Side-Chain Chemistry Between a Helical Minibinder and a SpoVG Family Protein

The target was a SpoVG family protein from Bacillota, a family named for its link to sporulation; the sequence studied may be only one domain of it.

Target sequence: MATKQSENGQKKKAPAFSAKIDALCDTGSSTKAFASVCISGRFVVRDIAVMEGKNGLFARMPCRSYQDRHGNTHYSDTFFPLNANDRTAINEAVLSAYQQELEQSEAEGLDESEDASEGMAPQM

The binder was a minibinder of 75 residues, built mainly from helices.

Starting design: GSAIRFLEELKEEIEDFSDKELEKAAEILIRFARKNGFSEDIIETFRVHLEQEMNPKYVIVNFIRVMLEMLKANQ

Predicted complex (target, then binder):
């Protein structure tokens, strides 16, 4: 009934998750960047953090701190996926955007660098 | 019900848990989630989250809150 590339009557849709980096953070911090994710082209979630975790970088969901009645600080996610596939997809979109941002930042720095004396000066 | 009370009590106690107690709590919560009809999808999301974060307490408290919200919404 539908074509193999897209179904008739179903419009081309925005990707489920697309991400962009809103700010890079200091290199010494476990928080490397902040990102926004657009969901299906319809909703934007801000304050997703690129974090150094146990197994490398990952996207931490936005969270709010609060204190219990004893003054202990806790954290609660204000947005979170309810299944692993969506968590993975958001993570991959954010980390891909972060890697692209780093590559652009390195290329800009290399463009301002003097010619590399070792002949390692690809177009960056 | 008794499921909600268990989770609320655990959430308050978890602040004082050692790393060993937190590991045990995570195992207990996975079994609890299955017994109380939570999907394997939600359980797997919890496992992925635990492998990402350095602070297991944060992940465990977050999972407890998710389950509490879902249980209370079905009252």
């Amino acid at each position: 009934m539908a074509t193999k590339q897209s179904e008739n009557g179903q419009k081309k849709k925005a990707p489920a998750f697309s991400a962009k980096i809103d700010a890079l953070c200091d290199t010494g911090s476990s928080t490397k960047a902040f990102a926004s994710v657009c969901i299906s082209g319809r909703f934007v979630v801000r304050d997703i953090a690129v974090m150094e975790g146990k197994n490398g970088l990952f996207a931490r969901m936005p969270c709010r701190s609060y204190q219990d009645r004893h003054g202990n600080t806790h954290y609660s996610d204000t947005f979170f996926p309810l299944n692993a596939n969506d968590r993975t997809a958001i993570n991959e979109a954010v980390l891909s955007a972060y890697q692209q941002e780093l590559e652009q930042s390195e290329a800009e720095g290399l463009d301002e660098s003097e010619d590399a004396s070792e002949g390692m000066a690809p177009q960056m | 019900g008794s499921a909600i009370r268990f989770l609320e009590e655990l959430k308050e106690e978890i602040e004082d848990f050692s790393d060993k107690e937190l590991e045990k709590a995570a195992e207990i919560l996975i079994r609890f989630a299955r017994k109380n009809g939570f999907s394997e999808d939600i359980i797997e999301t919890f496992r992925v989250h635990l492998e990402q974060e350095m602070n297991p307490k944060y992940v465990i408290v977050n999972f407890i809150r998710v389950m509490l919200e879902m249980l209370k919404a079905n009252q």

The structures and binding effects described here are all computed estimates, and experiments would be needed to confirm them.

In the starting model, three of the binder's helices and one loop faced the target. On helix 1, binder Glu12 formed a salt bridge with target Arg69, while binder Glu15 lay against target His74. Helix 3 ran beside target Asn83, Ala84 and Arg87, and its end met target Lys54 and Asn55 through backbone hydrogen bonds. In the loop that followed, binder Glu53 paired with target Arg60 and binder Met54 covered target Gly53 and Lys54. On helix 4, binder Tyr58, Asn62 and Arg65 served a polar strand, target Tyr75 to Asp77. Mutations were then tried on the best design so far, called the reference, which was replaced only when a candidate was predicted to do better.

The first candidate carried K57F, at the start of helix 4. The mutation was predicted to stabilize the complex with the target. Lys57 had made no steady contact with the target, whereas Phe57 rested against target His74. Nearby on helix 1, binder Glu15 and Asp16 now formed salt bridges with target Arg69, and Glu12 held that residue through its backbone instead. An aromatic ring probably suits the imidazole of His74 better than a flexible charged chain. This candidate became the reference.

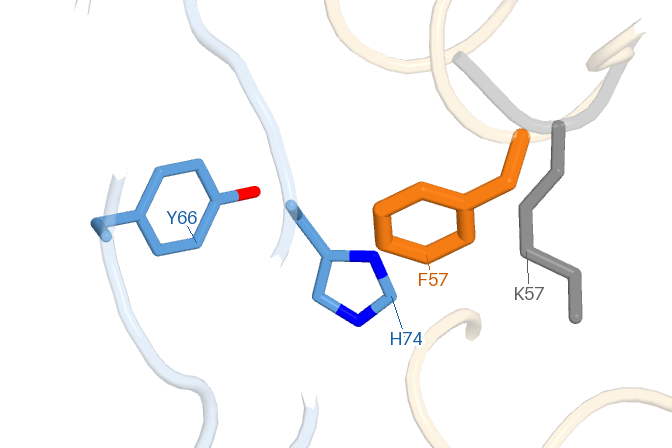
K57F in close-up, with the old side chain in gray, the new one in orange, and target residues Tyr66 and His74 in blue. In every panel, a dashed line is a polar contact in that particular model; the text follows the consensus of the predictions, so the two can differ.

The next candidate combined Q52L, at the end of helix 3, with E53W, in the adjoining loop. Its grip on the target was predicted to be much looser than before. In the reference, Gln52 lay on target Phe58 and shared a backbone-to-backbone hydrogen bond with target Lys54; Glu53 also touched Phe58 and formed a salt bridge with target Arg60. The variant's model was too uncertain to show what replaced these contacts. Trp53 could not have offered Arg60 a negative charge, a likely part of the loss, but the two mutations were not separated. The reference stood.

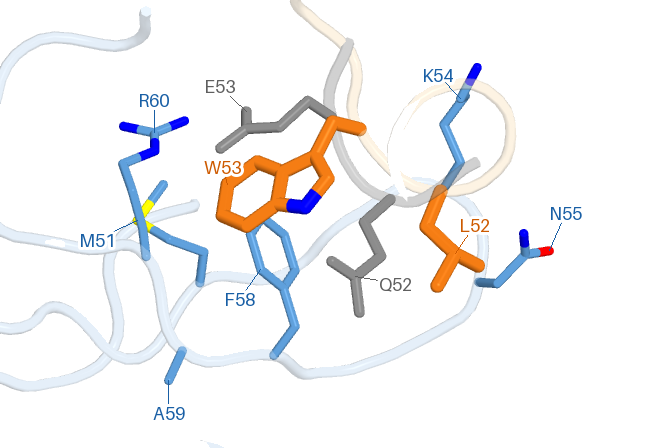
Q52L and E53W laid onto the earlier design's pose, with target residues Met51, Lys54, Asn55, Phe58, Ala59 and Arg60.

Another candidate carried T45D, midway along helix 3, and V61A, on helix 4. With these mutations, the interaction was predicted to be strongly reinforced. Thr45 had made a side-chain hydrogen bond to the backbone of target Ala84 and had touched Ala84 and Arg87. Asp45 reached Asn83 as well and formed a salt bridge with Arg87. Position 61 had only marginal contact with target Tyr66 before and after. New hydrogen bonds also joined binder Gln52 to target Asn91 and binder Arg65 to target Tyr66. The new acid beside Arg87 is the likelier source of the gain, though the pair was not split. Both mutations passed into the reference.

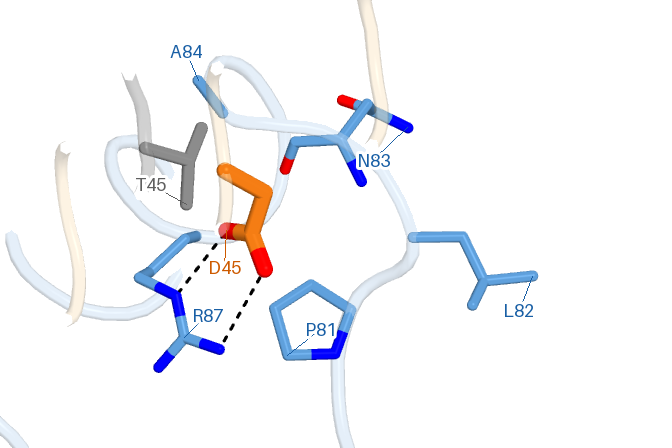
T45D in close-up, with target residues Pro81, Leu82, Asn83, Ala84 and Arg87.

M54G, in the loop, was then paired with Y58R, on helix 4. Carrying both, the binder was predicted to attach to the target less firmly. Met54 had covered target Gly53 and Lys54; Gly54 had only marginal contact with Lys54. Tyr58 had lain on target Tyr75 and Asp77, with a hydrogen bond to Asp77. Arg58 replaced that with a salt bridge to Asp77 and a hydrogen bond to the backbone of target Met61, but it also sat near the like charge of target Arg60. The missing bulk at position 54 may have contributed, though the test could not assign the loss to either mutation. The reference was kept.

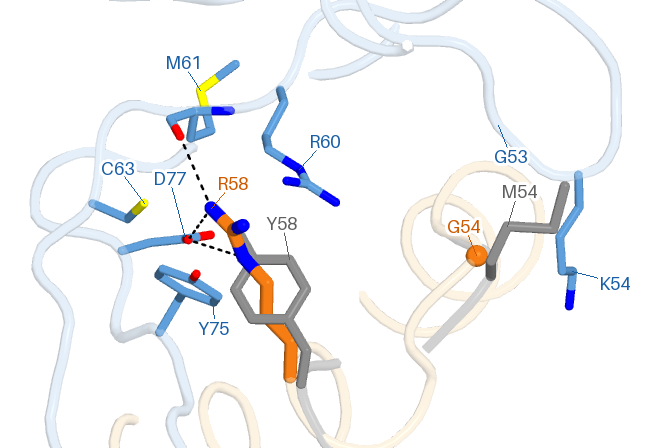
M54G and Y58R in close-up, with target residues Gly53, Lys54, Arg60, Met61, Cys63, Tyr75 and Asp77.

H49Y, on helix 3, was tested alone. Recognition of the target was predicted to be poorer than in the reference. His49 had rested on target Arg87. Tyr49 did the same and added a hydrogen bond to target Asp77, while the hydrogen bond between binder Gln52 and target Asn91 disappeared. The local contacts do not account for the decline; the larger ring may simply have fitted less well. The reference did not change.

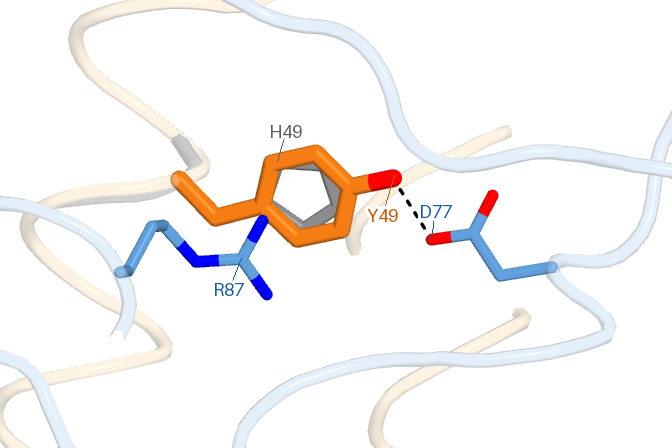
H49Y in close-up, with target residues Asp77 and Arg87.

The following candidate joined E44R, on helix 3, to Y58L, on helix 4. The pair was predicted to destabilize the complex strongly. Arg44 stayed against target Ala84, as Glu44 had. Leu58 kept contact with target Tyr75 but lost Tyr58's contact and hydrogen bond with target Asp77. Leucine has no polar group to offer that acid, which may explain part of the loss, although E44R could also have contributed. The reference remained in place.

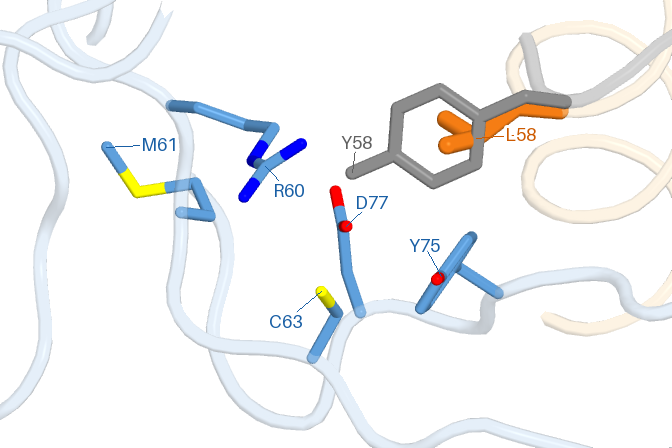
Y58L in close-up, with target residues Arg60, Met61, Cys63, Tyr75 and Asp77.

E15I, on helix 1, came together with H49Q, on helix 3. This variant's grip on the target was predicted to be looser than before. Glu15 had formed a salt bridge with target Arg69 and a hydrogen bond to its backbone, despite lying near the like charge of target Asp68. Ile15 still touched both residues but had neither polar link. Gln49 stayed on target Arg87, as His49 had. Losing an acid beside Arg69 is a plausible cause, though binder Glu12 regained a salt bridge there and the mutations were not separated. The reference was retained.

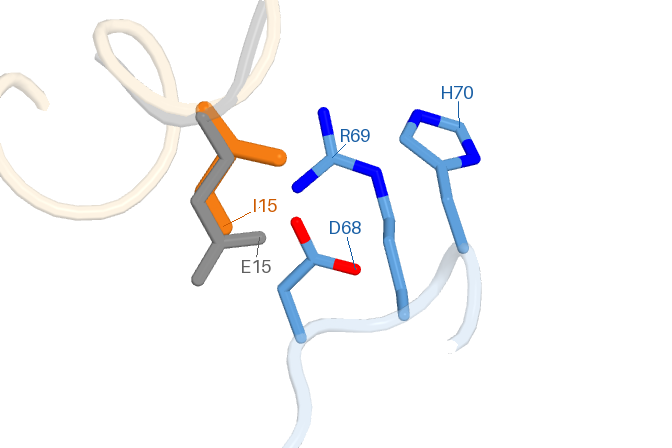
E15I in close-up, with target residues Asp68, Arg69 and His70.

E44D, on helix 3, shortened an acidic side chain by one carbon. The interaction was predicted to be essentially undisturbed. Glu44 had rested on target Ala84, and Asp44 had only marginal contact with it, while binder Val48 moved against target Arg87. A small nonpolar residue such as Ala84 offers an acid no charge to pair with, so little was probably at stake. The reference was not replaced.

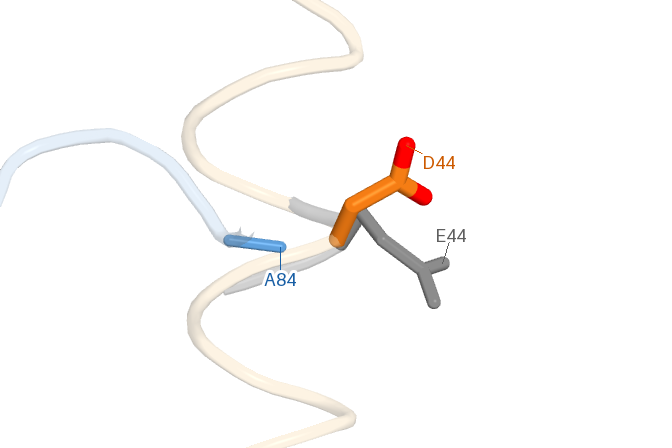
E44D in close-up, with target residue Ala84.

Y58R was tried again, now with E51S, near the end of helix 3. Carrying these mutations, the binder was predicted to attach with about equal firmness. Position 51 held target Asn55 through its own backbone, and that hydrogen bond survived the change of side chain. Arg58 again formed a salt bridge with target Asp77 near the like charge of target Arg60. The attraction and the repulsion may roughly have offset each other. The reference carried on.

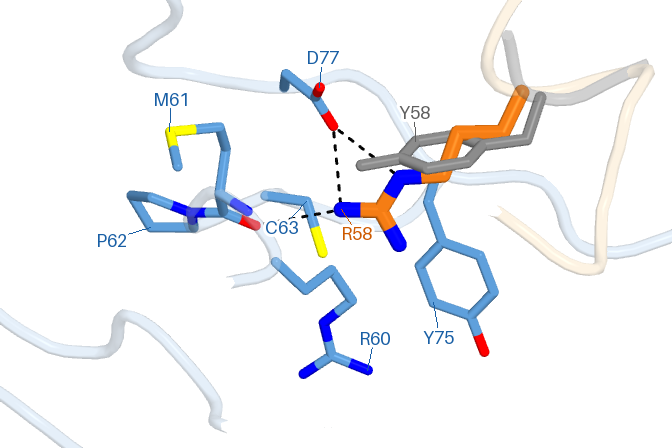
Y58R in close-up, with target residues Arg60, Met61, Pro62, Cys63, Tyr75 and Asp77.

A further candidate carried E44Y, on helix 3, and M54E, in the loop. Recognition of the target was predicted to be far poorer than in the reference. Tyr44 kept its place against target Ala84. Glu54 still touched target Lys54 but no longer covered target Gly53, and no salt bridge with the lysine appeared. Farther away, the hydrogen bonds from binder Gln52 to target Asn91 and from binder Arg65 to target Tyr66 were lost. These changes do not clearly explain so large a drop, nor show which mutation caused it. The reference held.

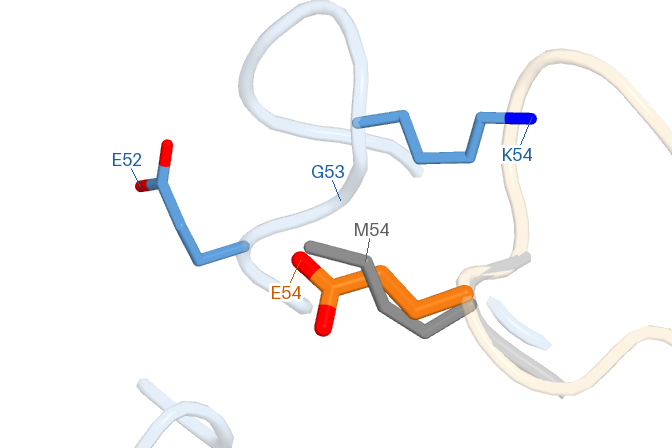
M54E in close-up, with target residues Glu52, Gly53 and Lys54.

E53H altered the loop residue facing target Arg60. The mutation was predicted to destabilize the complex strongly. Glu53 had touched target Phe58 and formed a salt bridge with Arg60. No reliable model of the histidine's contacts was obtained, but histidine cannot supply the negative charge that Arg60 had been paired with, which probably mattered. The reference was left as it was.

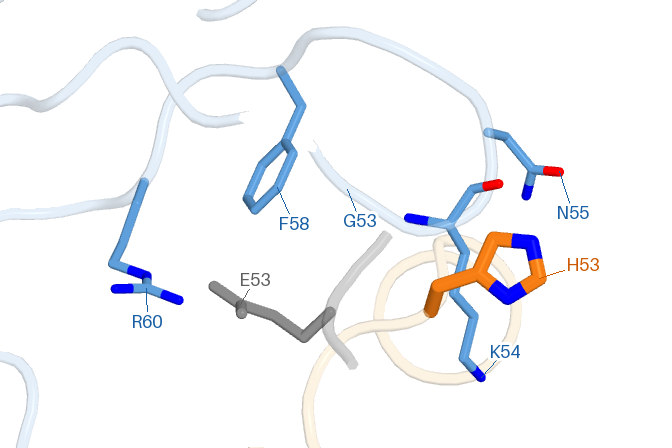
E53H laid onto the earlier design's pose, with target residues Gly53, Lys54, Asn55, Phe58 and Arg60.

H49L put a nonpolar side chain at position 49 of helix 3. The variant's grip on the target was predicted to be much looser than before. His49 had rested on target Arg87; where Leu49 would settle could not be modelled with confidence. A greasy side chain is probably a poor neighbor for a charged arginine. The reference was unchanged.

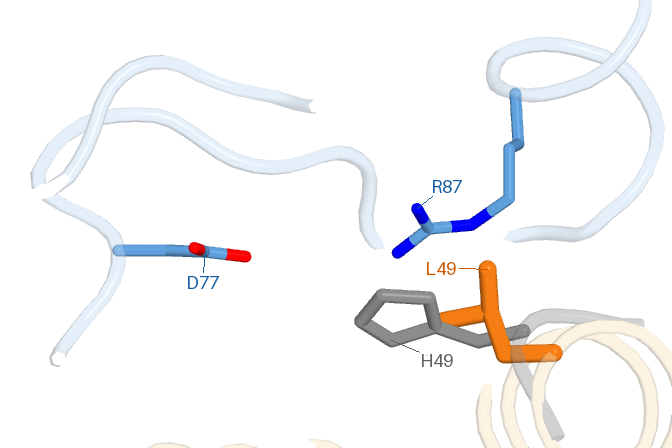
H49L laid onto the earlier design's pose, with target residues Asp77 and Arg87.

H49N, on helix 3, was combined with F57A, on helix 4. With both in place, the interaction was predicted to be severely undermined. Asn49 stayed on target Arg87 and added a hydrogen bond to it. Ala57 had no steady contact, so the ring that had covered target His74 was gone. That lost aromatic surface is a reasonable suspect, but the mutations were tested only together. The reference persisted.

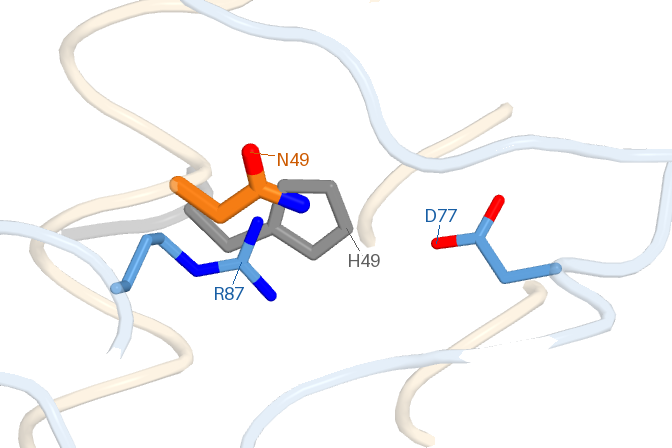
H49N in close-up, with target residues Asp77 and Arg87.

E15Q, on helix 1, and D45Q, on helix 3, exchanged two acids for neutral amides. Carrying them, the binder was predicted to attach far less firmly. Glu15 had paired with target Arg69, and Asp45 with target Arg87. The variant's pose was too uncertain to read, but glutamine cannot form a salt bridge, so both charge pairings were presumably lost. Their separate shares are unknown. The reference was not altered.

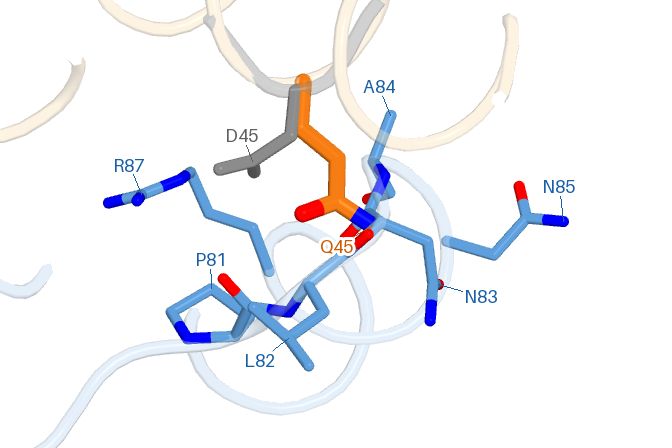
D45Q laid onto the earlier design's pose, with target residues Pro81, Leu82, Asn83, Ala84, Asn85 and Arg87.

D45E kept the negative charge at position 45 but lengthened the side chain by one carbon. Recognition of the target was predicted to be far poorer than in the reference. Asp45 had touched target Asn83, Ala84 and Arg87 and formed a salt bridge with the arginine; no dependable contacts could be assigned to Glu45. Charge alone was evidently not enough in the prediction, and the shorter acid probably fitted better. The reference stayed.

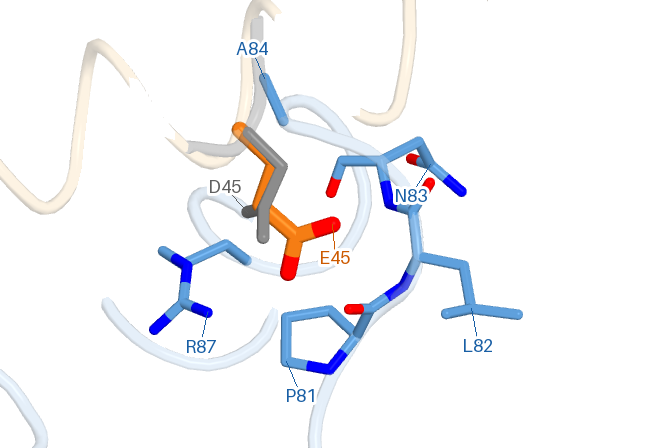
D45E laid onto the earlier design's pose, with target residues Pro81, Leu82, Asn83, Ala84 and Arg87.

E12W, on helix 1, was joined by E69I, on helix 4. The pair was predicted to stabilize the complex with the target. Both Glu12 and Trp12 touched target Arg69 and held it with a backbone hydrogen bond. Binder position 69 had only marginal contact with target Phe80 throughout. The kinds of contact therefore do not explain the gain; tryptophan's broad aromatic surface against Arg69 may have helped, but E69I cannot be excluded. Both mutations entered the reference.

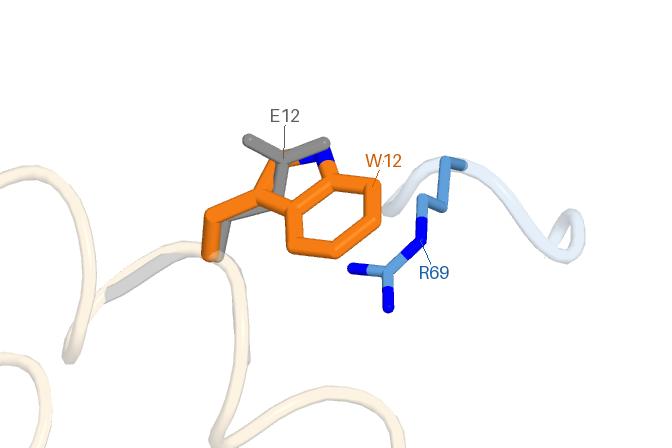
E12W in close-up, with target residue Arg69.

E53A trimmed the loop side chain to a methyl group. The variant's grip on the target was predicted to be looser than before. Ala53 still touched target Phe58, but the salt bridge from Glu53 to target Arg60 was gone, as was the hydrogen bond between binder Gln52 and target Asn91. Because contact with Phe58 survived, the missing charge is the likelier reason. The reference was not displaced.

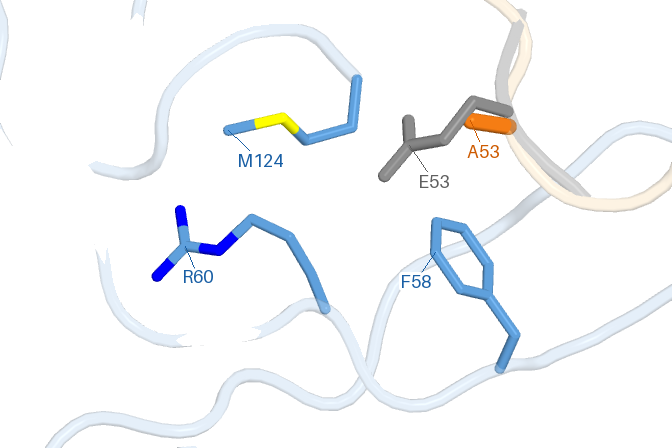
E53A in close-up, with target residues Phe58, Arg60 and Met124.

The best design overall was thus the one carrying K57F, T45D, V61A, E12W and E69I, predicted to bind far better than the starting design.

Final design: GSAIRFLEELKWEIEDFSDKELEKAAEILIRFARKNGFSEDIIEDFRVHLEQEMNPFYVIANFIRVMLIMLKANQ

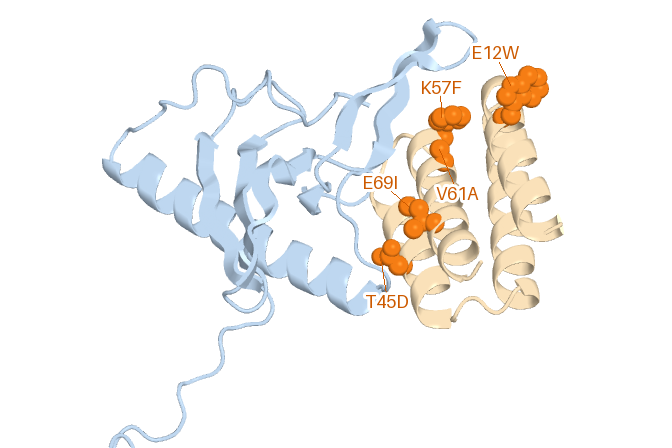
The whole final complex, with the target in pale blue, the binder in pale orange, and the side chains that differ from the start as orange spheres.

Taken together, the predictions favor a binder that answers this target's arginines with well-placed acids. Aspartate at position 45 suits target Arg87, and even glutamate was predicted to be much worse there. Glutamate at 53 suits target Arg60; alanine and histidine each weakened the predicted complex. Glutamate at 15 appears to serve target Arg69, though its replacements were tested only alongside other mutations.

Aromatic side chains also have a place. Phenylalanine at 57 is favored over lysine against target His74, and tryptophan at 12 may help cover Arg69, with its effect not separated from that of E69I. Tyrosine at 58 suits target Tyr75 and Asp77; arginine may be tolerated there, while leucine appeared only in a much weaker pair. Histidine is best kept at 49, since tyrosine and leucine each did worse alone.

Position 44 accepts a shorter acid, but arginine and tyrosine appeared there only in poor pairs. Methionine at 54 is the cautious choice, as glycine and glutamate were likewise tried only in weaker combinations. What the predictions advise against is removing an acid that faces an arginine, or assuming that the right charge will work at any length.